A glutamate on an exposed helix of bacterial acylphosphatase stands at the centre of the site considered here, with leucines nearby and a proline-containing loop just beyond the end of the helix. The binder is a nanobody (VHH) of 122 residues. All structures and binding outcomes described below are computer predictions, not laboratory measurements.

Target sequence: MKGVHLRIGGKVQGVFFRAFTRDLANSLGICGFVQNEPDGSVTVEAEGPAERIQSFIEGLRTGPPRAKVMTFALEEQPEKGYVGFELRR

Starting nanobody sequence: QVQLVESGGGLVQAGGSLRLSCAASGLLLDEYTSGWFRQAPGKEREFVAAIFRNGITAYADSVKGRFTISRDNSKNTQYLQMNSLKPEDTAVYYCAARDVSSSGSRSNKAYWGQGTQVTVSS

The predicted pose of the binder on its target:
Amino acid sequence: MKGVHLRIGGKVQGVFFRAFTRDLANSLGICGFVQNEPDGSVTVEAEGPAERIQSFIEGLRTGPPRAKVMTFALEEQPEKGYVGFELRR
Amino acid sequence: QVQLVESGGGLVQAGGSLRLSCAASGLLLDEYTSGWFRQAPGKEREFVAAIFRNGITAYADSVKGRFTISRDNSKNTQYLQMNSLKPEDTAVYYCAARDVSSSGSRSNKAYWGQGTQVTVSS
């Protein structure tokens, strides 16, 4: 099991990034959340099996078609015990 | 020169099946995150399915259980098997490959096919 905290910047709000992230997480069995931030970035916290987390990160670096991922900050973190994957705000 | 060429689209009755193919040249698909997106008239292009470099697959909720993505590395081709098709699956389907390497490749470099029309009649 692996937990990560992501802060993703660029053209990532108003481009269906959160919906894309939720669909990807649900398909991969990832728990956590995705949230828009006031500065235009997106925060993602995710936990799951290490190989699934690696694929999830790979997918988020791609993003949905209209997104432009320009910055991608990743920090490992301990599991927080999320249940399901929540699309916040 | 990179090319992604889709084929296999067409008209099908609801409940039917289609298999889309995407043949790649100028890149090796198993070195990229690749997959399918679709765009219905008047809507944004949306995620359908992906196959990652390690072979793990992911699907949009709307197609999970009905669609299956696969990759044949010996033919440098990826496929989308679409079963139990519904009228709401009507769209242009695009093959995509994106370089997600951490070793100096640009994270936004993506290659797209020209698209293949899928029309599902009721």

Residues are numbered sequentially along each chain, not by an antibody convention. The central glutamate is the target's Glu58, and it is met by the binder's Thr33 in CDR1, Phe52 and Arg53 in CDR2, and Val100 in CDR3. The binder's framework also takes part, lying against the target's Phe16, Phe20, Pro65 and Arg66. Each variant carries one mutation in the binder and is compared with the baseline, the best design up to that point.

## Arg98 to Phe

Mutating Arg98 to Phe is expected to leave binding much as it is. In the baseline, this CDR3 arginine lies against the target's Thr62 and donates a hydrogen bond to its backbone. Phenylalanine cannot make that bond, but its ring still rests on Thr62. Elsewhere, the binder's Glu44 loses its packing with the target's Phe16. A large side chain covering Thr62 appears to be enough here, even without a charge. With no gain, the baseline keeps its arginine.

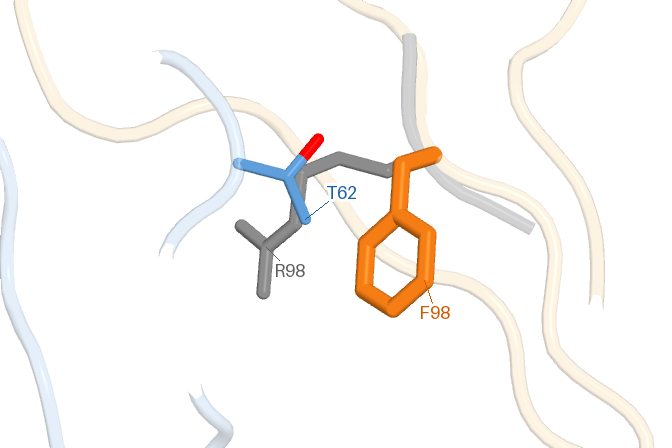
Arg98 to Phe beside Thr62, with the old side chain in gray, the new one in orange and the target in blue. In every panel, a dashed line is a polar contact in that particular model; the discussion ignores those that don't recur across predictions.

## Arg53 to Glu

The binder with Arg53 to Glu is predicted to be much weaker than the baseline. Arg53, in CDR2, forms a salt bridge with the target's Glu58, packs against it and hydrogen bonds to it through the binder's backbone. The variant has no reliably placed complex, so its contacts cannot be read. A likely cause is that an attractive pair has become two neighbouring negative charges.

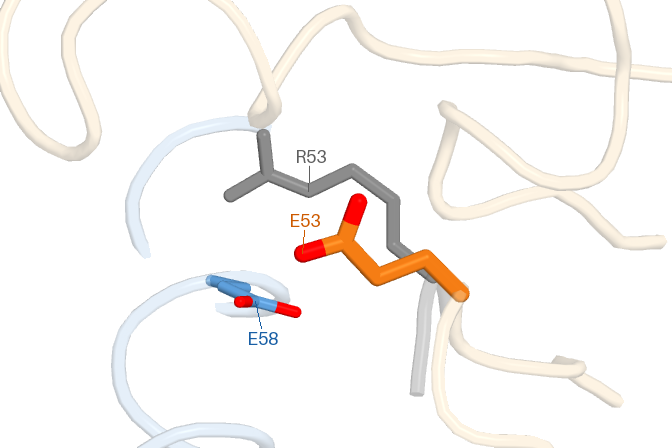
Arg53 to Glu near the target's Glu58.

## Arg98 to Glu

Between the baseline and the Arg98 to Glu variant, the predicted better binder is the baseline, by a wide margin. Arginine's packing and hydrogen bond at the target's Thr62 give way to an uncertain binding position. Glutamate is shorter, cannot donate a hydrogen bond to a backbone carbonyl, and brings negative charge near the target's Glu58. Since neutral phenylalanine is tolerated, loss of the positive charge alone is unlikely to be the cause.

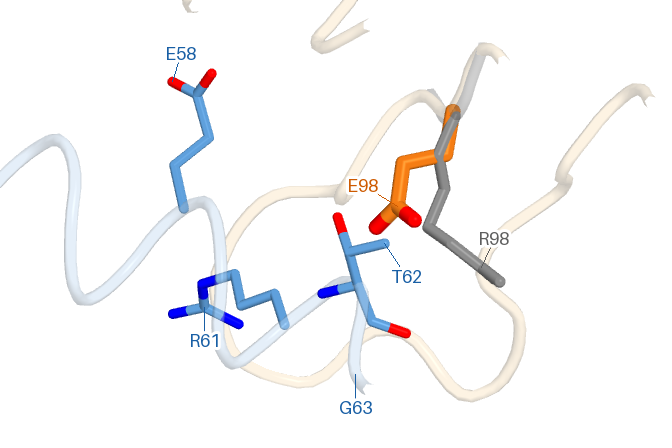
Arg98 to Glu, laid onto the baseline's pose, with the target's Glu58, Arg61, Thr62 and Gly63.

## Arg53 to Trp

For Arg53 to Trp, the prediction is a sharp reduction in binding. Tryptophan offers a broad surface for packing, but it cannot replace the salt bridge to the target's Glu58, and no dependable arrangement of the two proteins emerges. Size alone evidently does not satisfy this position.

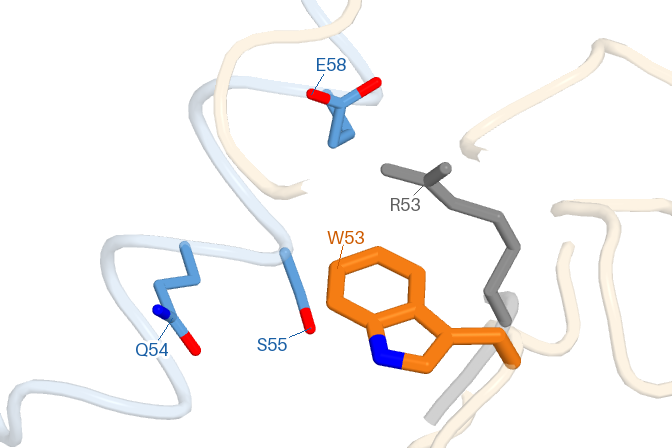
Arg53 to Trp with the target's Gln54, Ser55 and Glu58.

## Arg53 to Lys

With Arg53 to Lys, modelled binding worsens greatly. Lysine keeps the positive charge, yet this variant also fails to settle convincingly on the target. Arginine reaches farther and ends in a flat guanidinium group that can engage both oxygens of a carboxylate. The pairing with the target's Glu58 may depend on that geometry as well as on charge, so a conservative mutation is not necessarily a safe one.

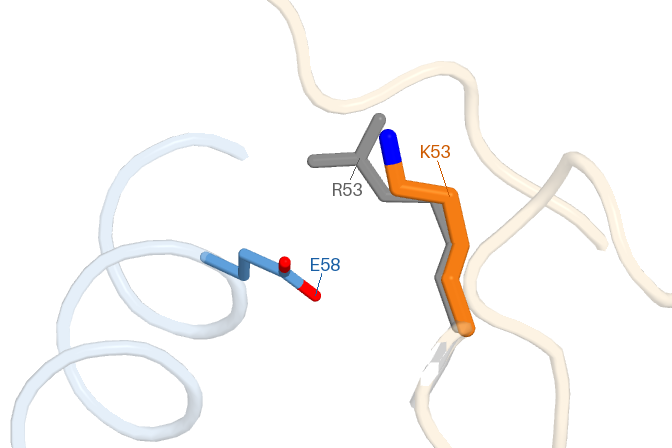
Arg53 to Lys near the target's Glu58.

## Thr33 to Asn

Changing Thr33 to Asn is expected to make little difference to binding. The CDR1 threonine hydrogen bonds to the target's Glu58 and packs against it, whereas asparagine keeps only the hydrogen bond. The binder's Phe52 also slips away from the target's Leu28 and Glu58, and Arg53 loses its backbone hydrogen bond. That these losses cost so little suggests some play in the interface, perhaps as long as a donor remains at position 33. Threonine stays in the baseline.

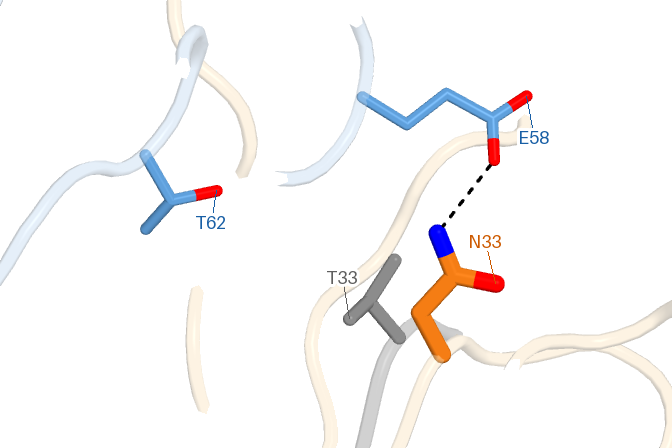
Thr33 to Asn with the target's Glu58 and Thr62.

## Arg98 to Gln

The binder carrying Arg98 to Gln is computed to be weaker than the baseline. Glutamine could in principle donate a hydrogen bond to the target's Thr62 as arginine does, but the variant's position on the target is uncertain. It has neither arginine's reach nor phenylalanine's broad face, which may explain the loss. The decline is milder than with glutamate, consistent with an added penalty for negative charge.

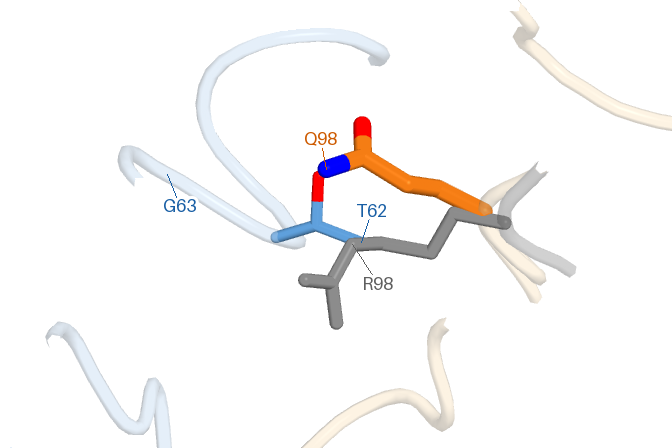
Arg98 to Gln with the target's Thr62 and Gly63.

## Phe52 to Trp

Of the baseline and the Phe52 to Trp variant, the baseline is predicted to bind far better. The binder's Phe52, in CDR2, sits among the target's Leu24, Leu28, Ser55 and Glu58, where its ring covers a partly hydrophobic patch on the helices. With tryptophan, the complex is no longer well defined. The larger double ring may simply not fit the space.

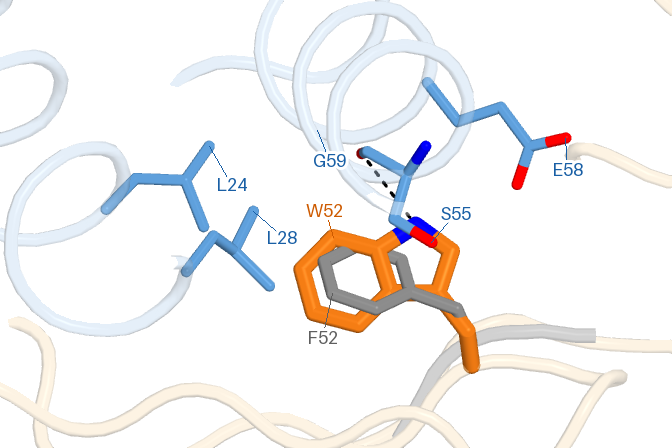
Phe52 to Trp among the target's Leu24, Leu28, Ser55, Glu58 and Gly59.

## Ile56 to Val

The predicted effect of Ile56 to Val is a large drop in binding. This CDR2 isoleucine lies against the target's Glu51 and Arg52, charged residues whose carbon chains can also serve as a packing surface. Valine is only one methylene group smaller, yet it leaves no trustworthy model of the complex. Reduced reach is a plausible factor, although the contacts do not account for so large an effect.

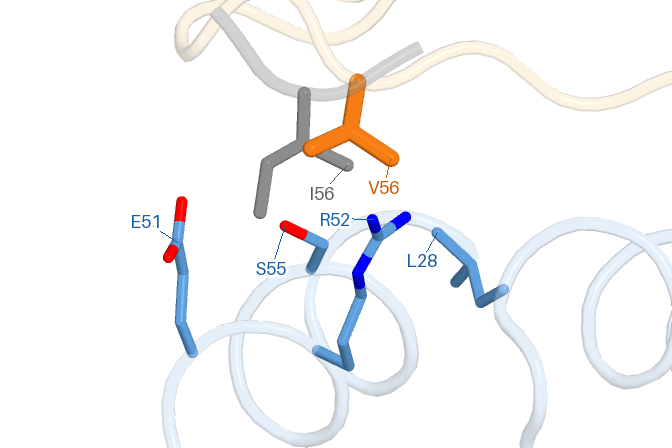
Ile56 to Val with the target's Leu28, Glu51, Arg52 and Ser55.

## Phe52 to Leu

With Phe52 to Leu, predicted binding falls steeply. Leucine remains hydrophobic, but it is smaller than the ring that spans the target's Leu24, Leu28, Ser55 and Glu58, and the variant cannot be placed with confidence. Taken with tryptophan, this suggests that the patch selects for the size and flat shape of phenylalanine, and that hydrophobicity alone is insufficient.

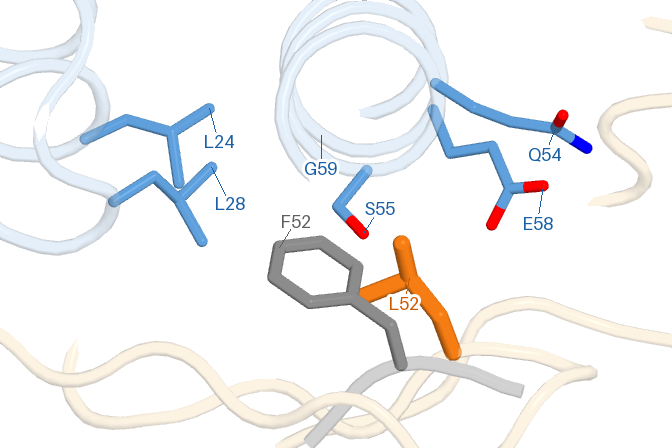
Phe52 to Leu among the target's Leu24, Leu28, Gln54, Ser55, Glu58 and Gly59.

## Val100 to Lys

Mutating Val100 to Lys is expected to weaken binding severely. The CDR3 valine packs against the target's Glu58. A lysine might seem a natural partner for that glutamate, but no clear binding arrangement results. Glu58 is already paired with the binder's Arg53, so a further long, charged side chain may crowd the site while giving up valine's compact packing.

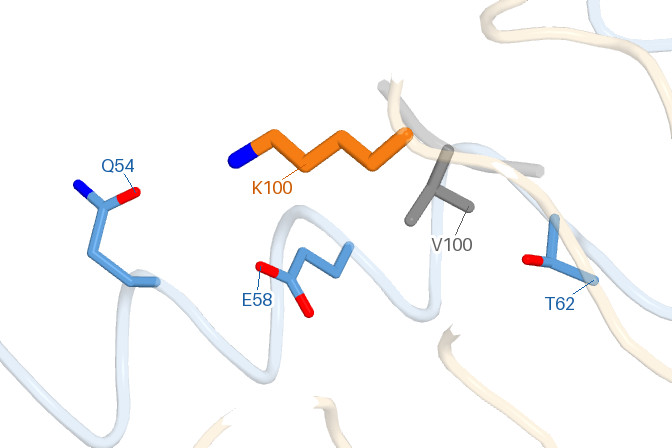
Val100 to Lys with the target's Gln54, Glu58 and Thr62.

## Arg106 to Gly

The binder with Arg106 to Gly is predicted to be much stronger than the baseline. This CDR3 arginine has no consistent contact with the target, and the glycine only grazes the target's Val69 and Met70. Such light contact does not explain the gain. Removing a bulky charged side chain, or allowing backbone angles that glycine adopts readily, may let the loop sit better on the target. This variant becomes the baseline.

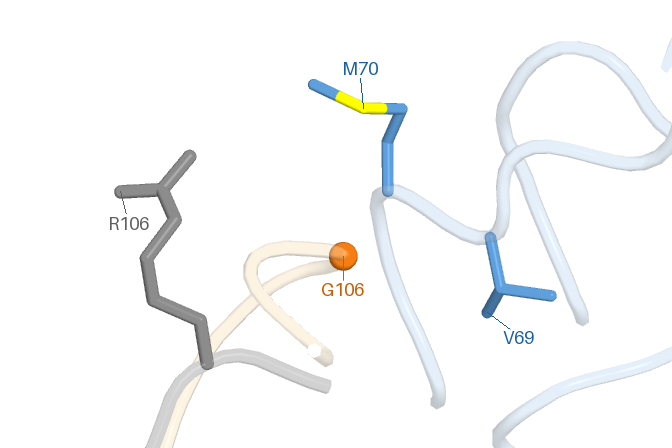
Arg106 to Gly near the target's Val69 and Met70, with the old binder laid onto the new pose.

## Ser107 to Pro

Between the new baseline and the Ser107 to Pro variant, the prediction favors neither. The CDR3 serine makes no lasting contact with the target, while proline rests against the target's Met70. The ring suits that nonpolar neighbour, but it also constrains the backbone, and the two effects may offset each other. An added contact need not make a better design, and serine is retained.

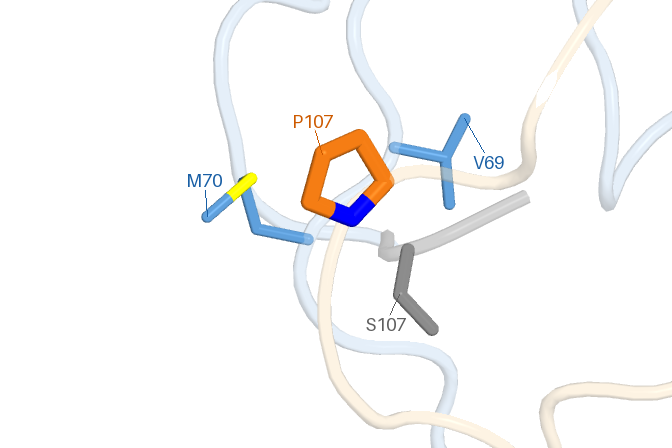
Ser107 to Pro with the target's Val69 and Met70.

## Ala110 to Ser

For Ala110 to Ser, the prediction is enhanced binding. Neither residue at this CDR3 position keeps up a contact with the target. The difference appears elsewhere, as the binder's Arg98 gains a hydrogen bond to the target's Thr62. The new hydroxyl may adjust the base of the loop and so position the arginine better, an indirect effect. Ser110 joins Gly106 in the baseline.

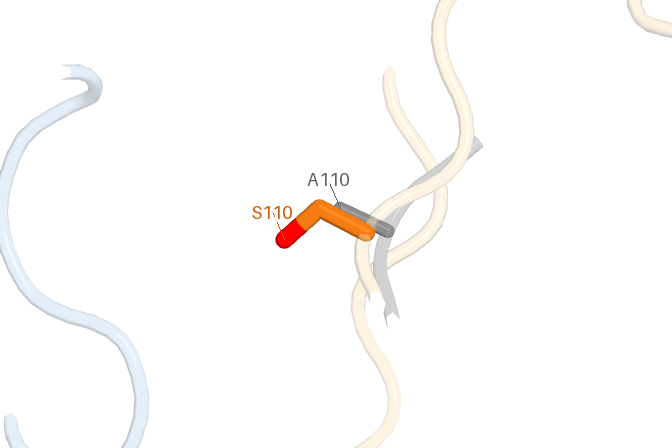
Ala110 to Ser, with no target residue close enough to be drawn.

## Arg98 to Thr

With Arg98 to Thr, computed binding deteriorates sharply. In the present baseline, Arg98 packs against the target's Thr62 and hydrogen bonds both to that residue and to the backbone of Gly63. Threonine keeps the packing but makes neither bond. The binder's Asn108 picks up a hydrogen bond to the backbone of the target's Arg61, which does not make up the difference. Merely touching Thr62 seems inadequate when the side chain is this short.

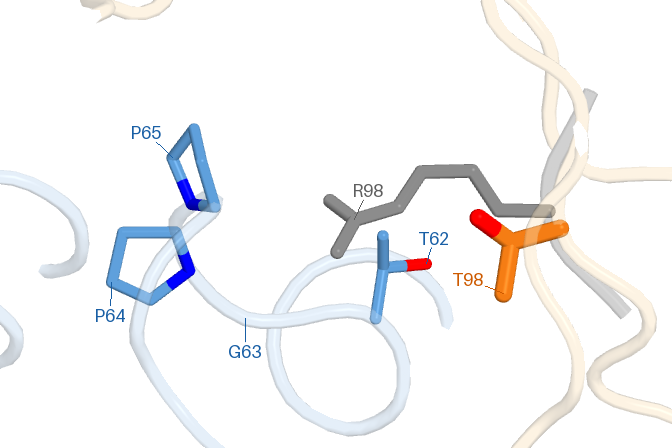
Arg98 to Thr with the target's Thr62, Gly63, Pro64 and Pro65.

## Arg98 to Ser

Replacing Arg98 with Ser is expected to weaken binding greatly. Serine still touches the target's Thr62, but the hydrogen bonds to Thr62 and Gly63 disappear, and the binder's Val100 loses its packing against the target's Arg61. Across the mutations at position 98, only phenylalanine keeps pace with arginine, although it is compared with the earlier baseline. The simplest inference is that this position needs a large side chain with a flat end.

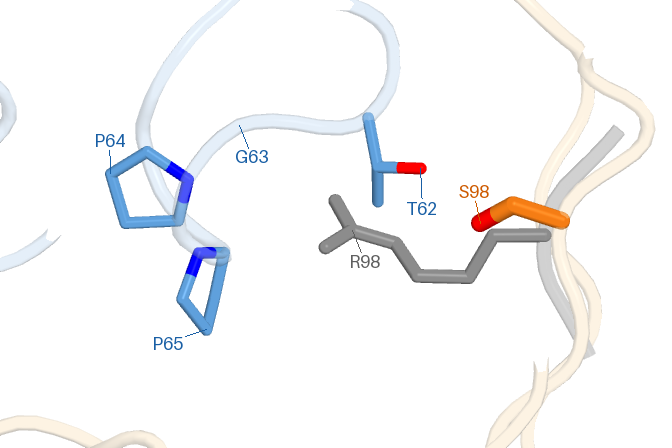
Arg98 to Ser with the target's Thr62, Gly63, Pro64 and Pro65.

## Gly104 to Lys

The binder with Gly104 to Lys is predicted to be comparable to the baseline. The CDR3 glycine brushes the target's Arg61 and Phe72, whereas lysine has no persistent contact with the target. Its side chain probably points into solvent, where a charge is easily accommodated. The mutation brings no advantage and is not carried forward.

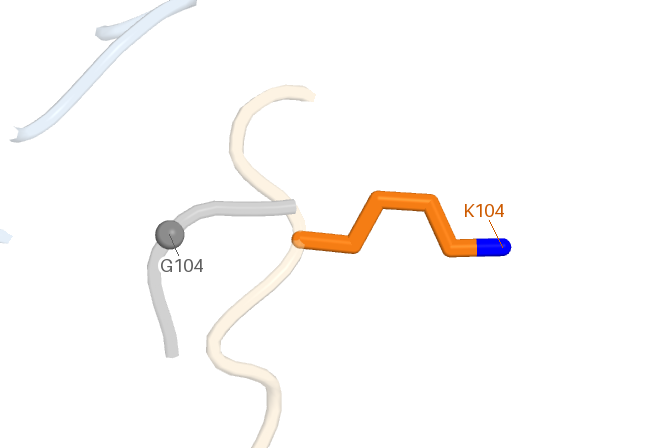
Gly104 to Lys, with the old binder laid onto the new pose and no target residue close enough to be drawn.

## Arg53 to Pro

Of the baseline and the Arg53 to Pro variant, the baseline is by far the better predicted binder. Proline has neither a charge for the salt bridge nor a backbone NH to donate, and it makes only glancing contact with the target's Glu58. The disruption spreads: the binder's Thr33 loses its hydrogen bond and packing with Glu58, and Phe52 parts from the target's Leu28. Arg53 thus appears to help hold its neighbours in place.

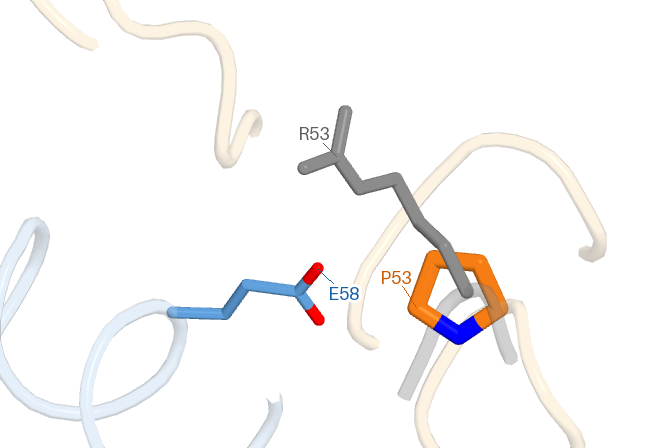
Arg53 to Pro near the target's Glu58.

## The resulting design

The best design combines Arg106 to Gly with Ala110 to Ser. It is predicted to bind far better than the starting nanobody, and its interface is modelled with confidence.

Final sequence: QVQLVESGGGLVQAGGSLRLSCAASGLLLDEYTSGWFRQAPGKEREFVAAIFRNGITAYADSVKGRFTISRDNSKNTQYLQMNSLKPEDTAVYYCAARDVSSSGSGSNKSYWGQGTQVTVSS

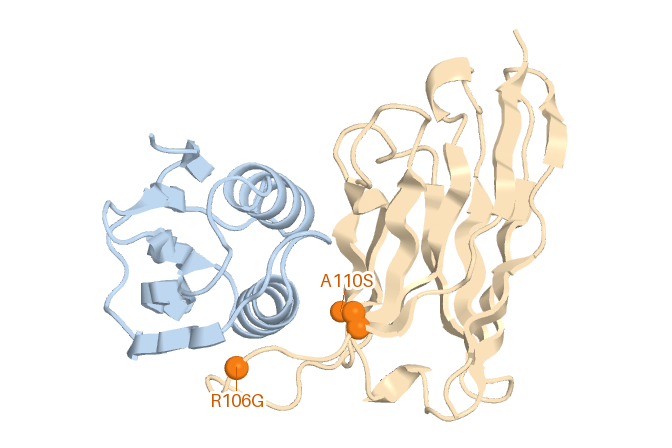
The final complex, with the target in pale blue, the binder in pale orange and the mutated positions 106 and 110 as orange spheres.

The predictions favor a binder organized around the target's Glu58. Arginine at binder position 53 supplies the salt bridge, a hydrogen bond donor such as threonine or asparagine serves at 33, and a compact valine packs alongside at 100. The neighbouring helical surface is best met by phenylalanine at binder position 52 and isoleucine at 56. Position 98 favors a large side chain over the target's Thr62, with arginine also reaching the backbone of Gly63. The binder's Phe37, Arg45 and Trp112 against the target's Pro65, Phe47 against Phe20, and Glu44 paired with Arg66 complete the main modelled interface, though none of these is probed by mutation.

The changes to avoid, according to the predictions, are replacing Arg53 even with lysine, resizing Phe52, shortening Ile56, putting lysine at 100, and placing a small polar, amide or acidic side chain at 98. The expected gains lie instead in CDR3 positions that have little direct contact with the target, where glycine at 106 and serine at 110 seem to help the loop present the residues that do.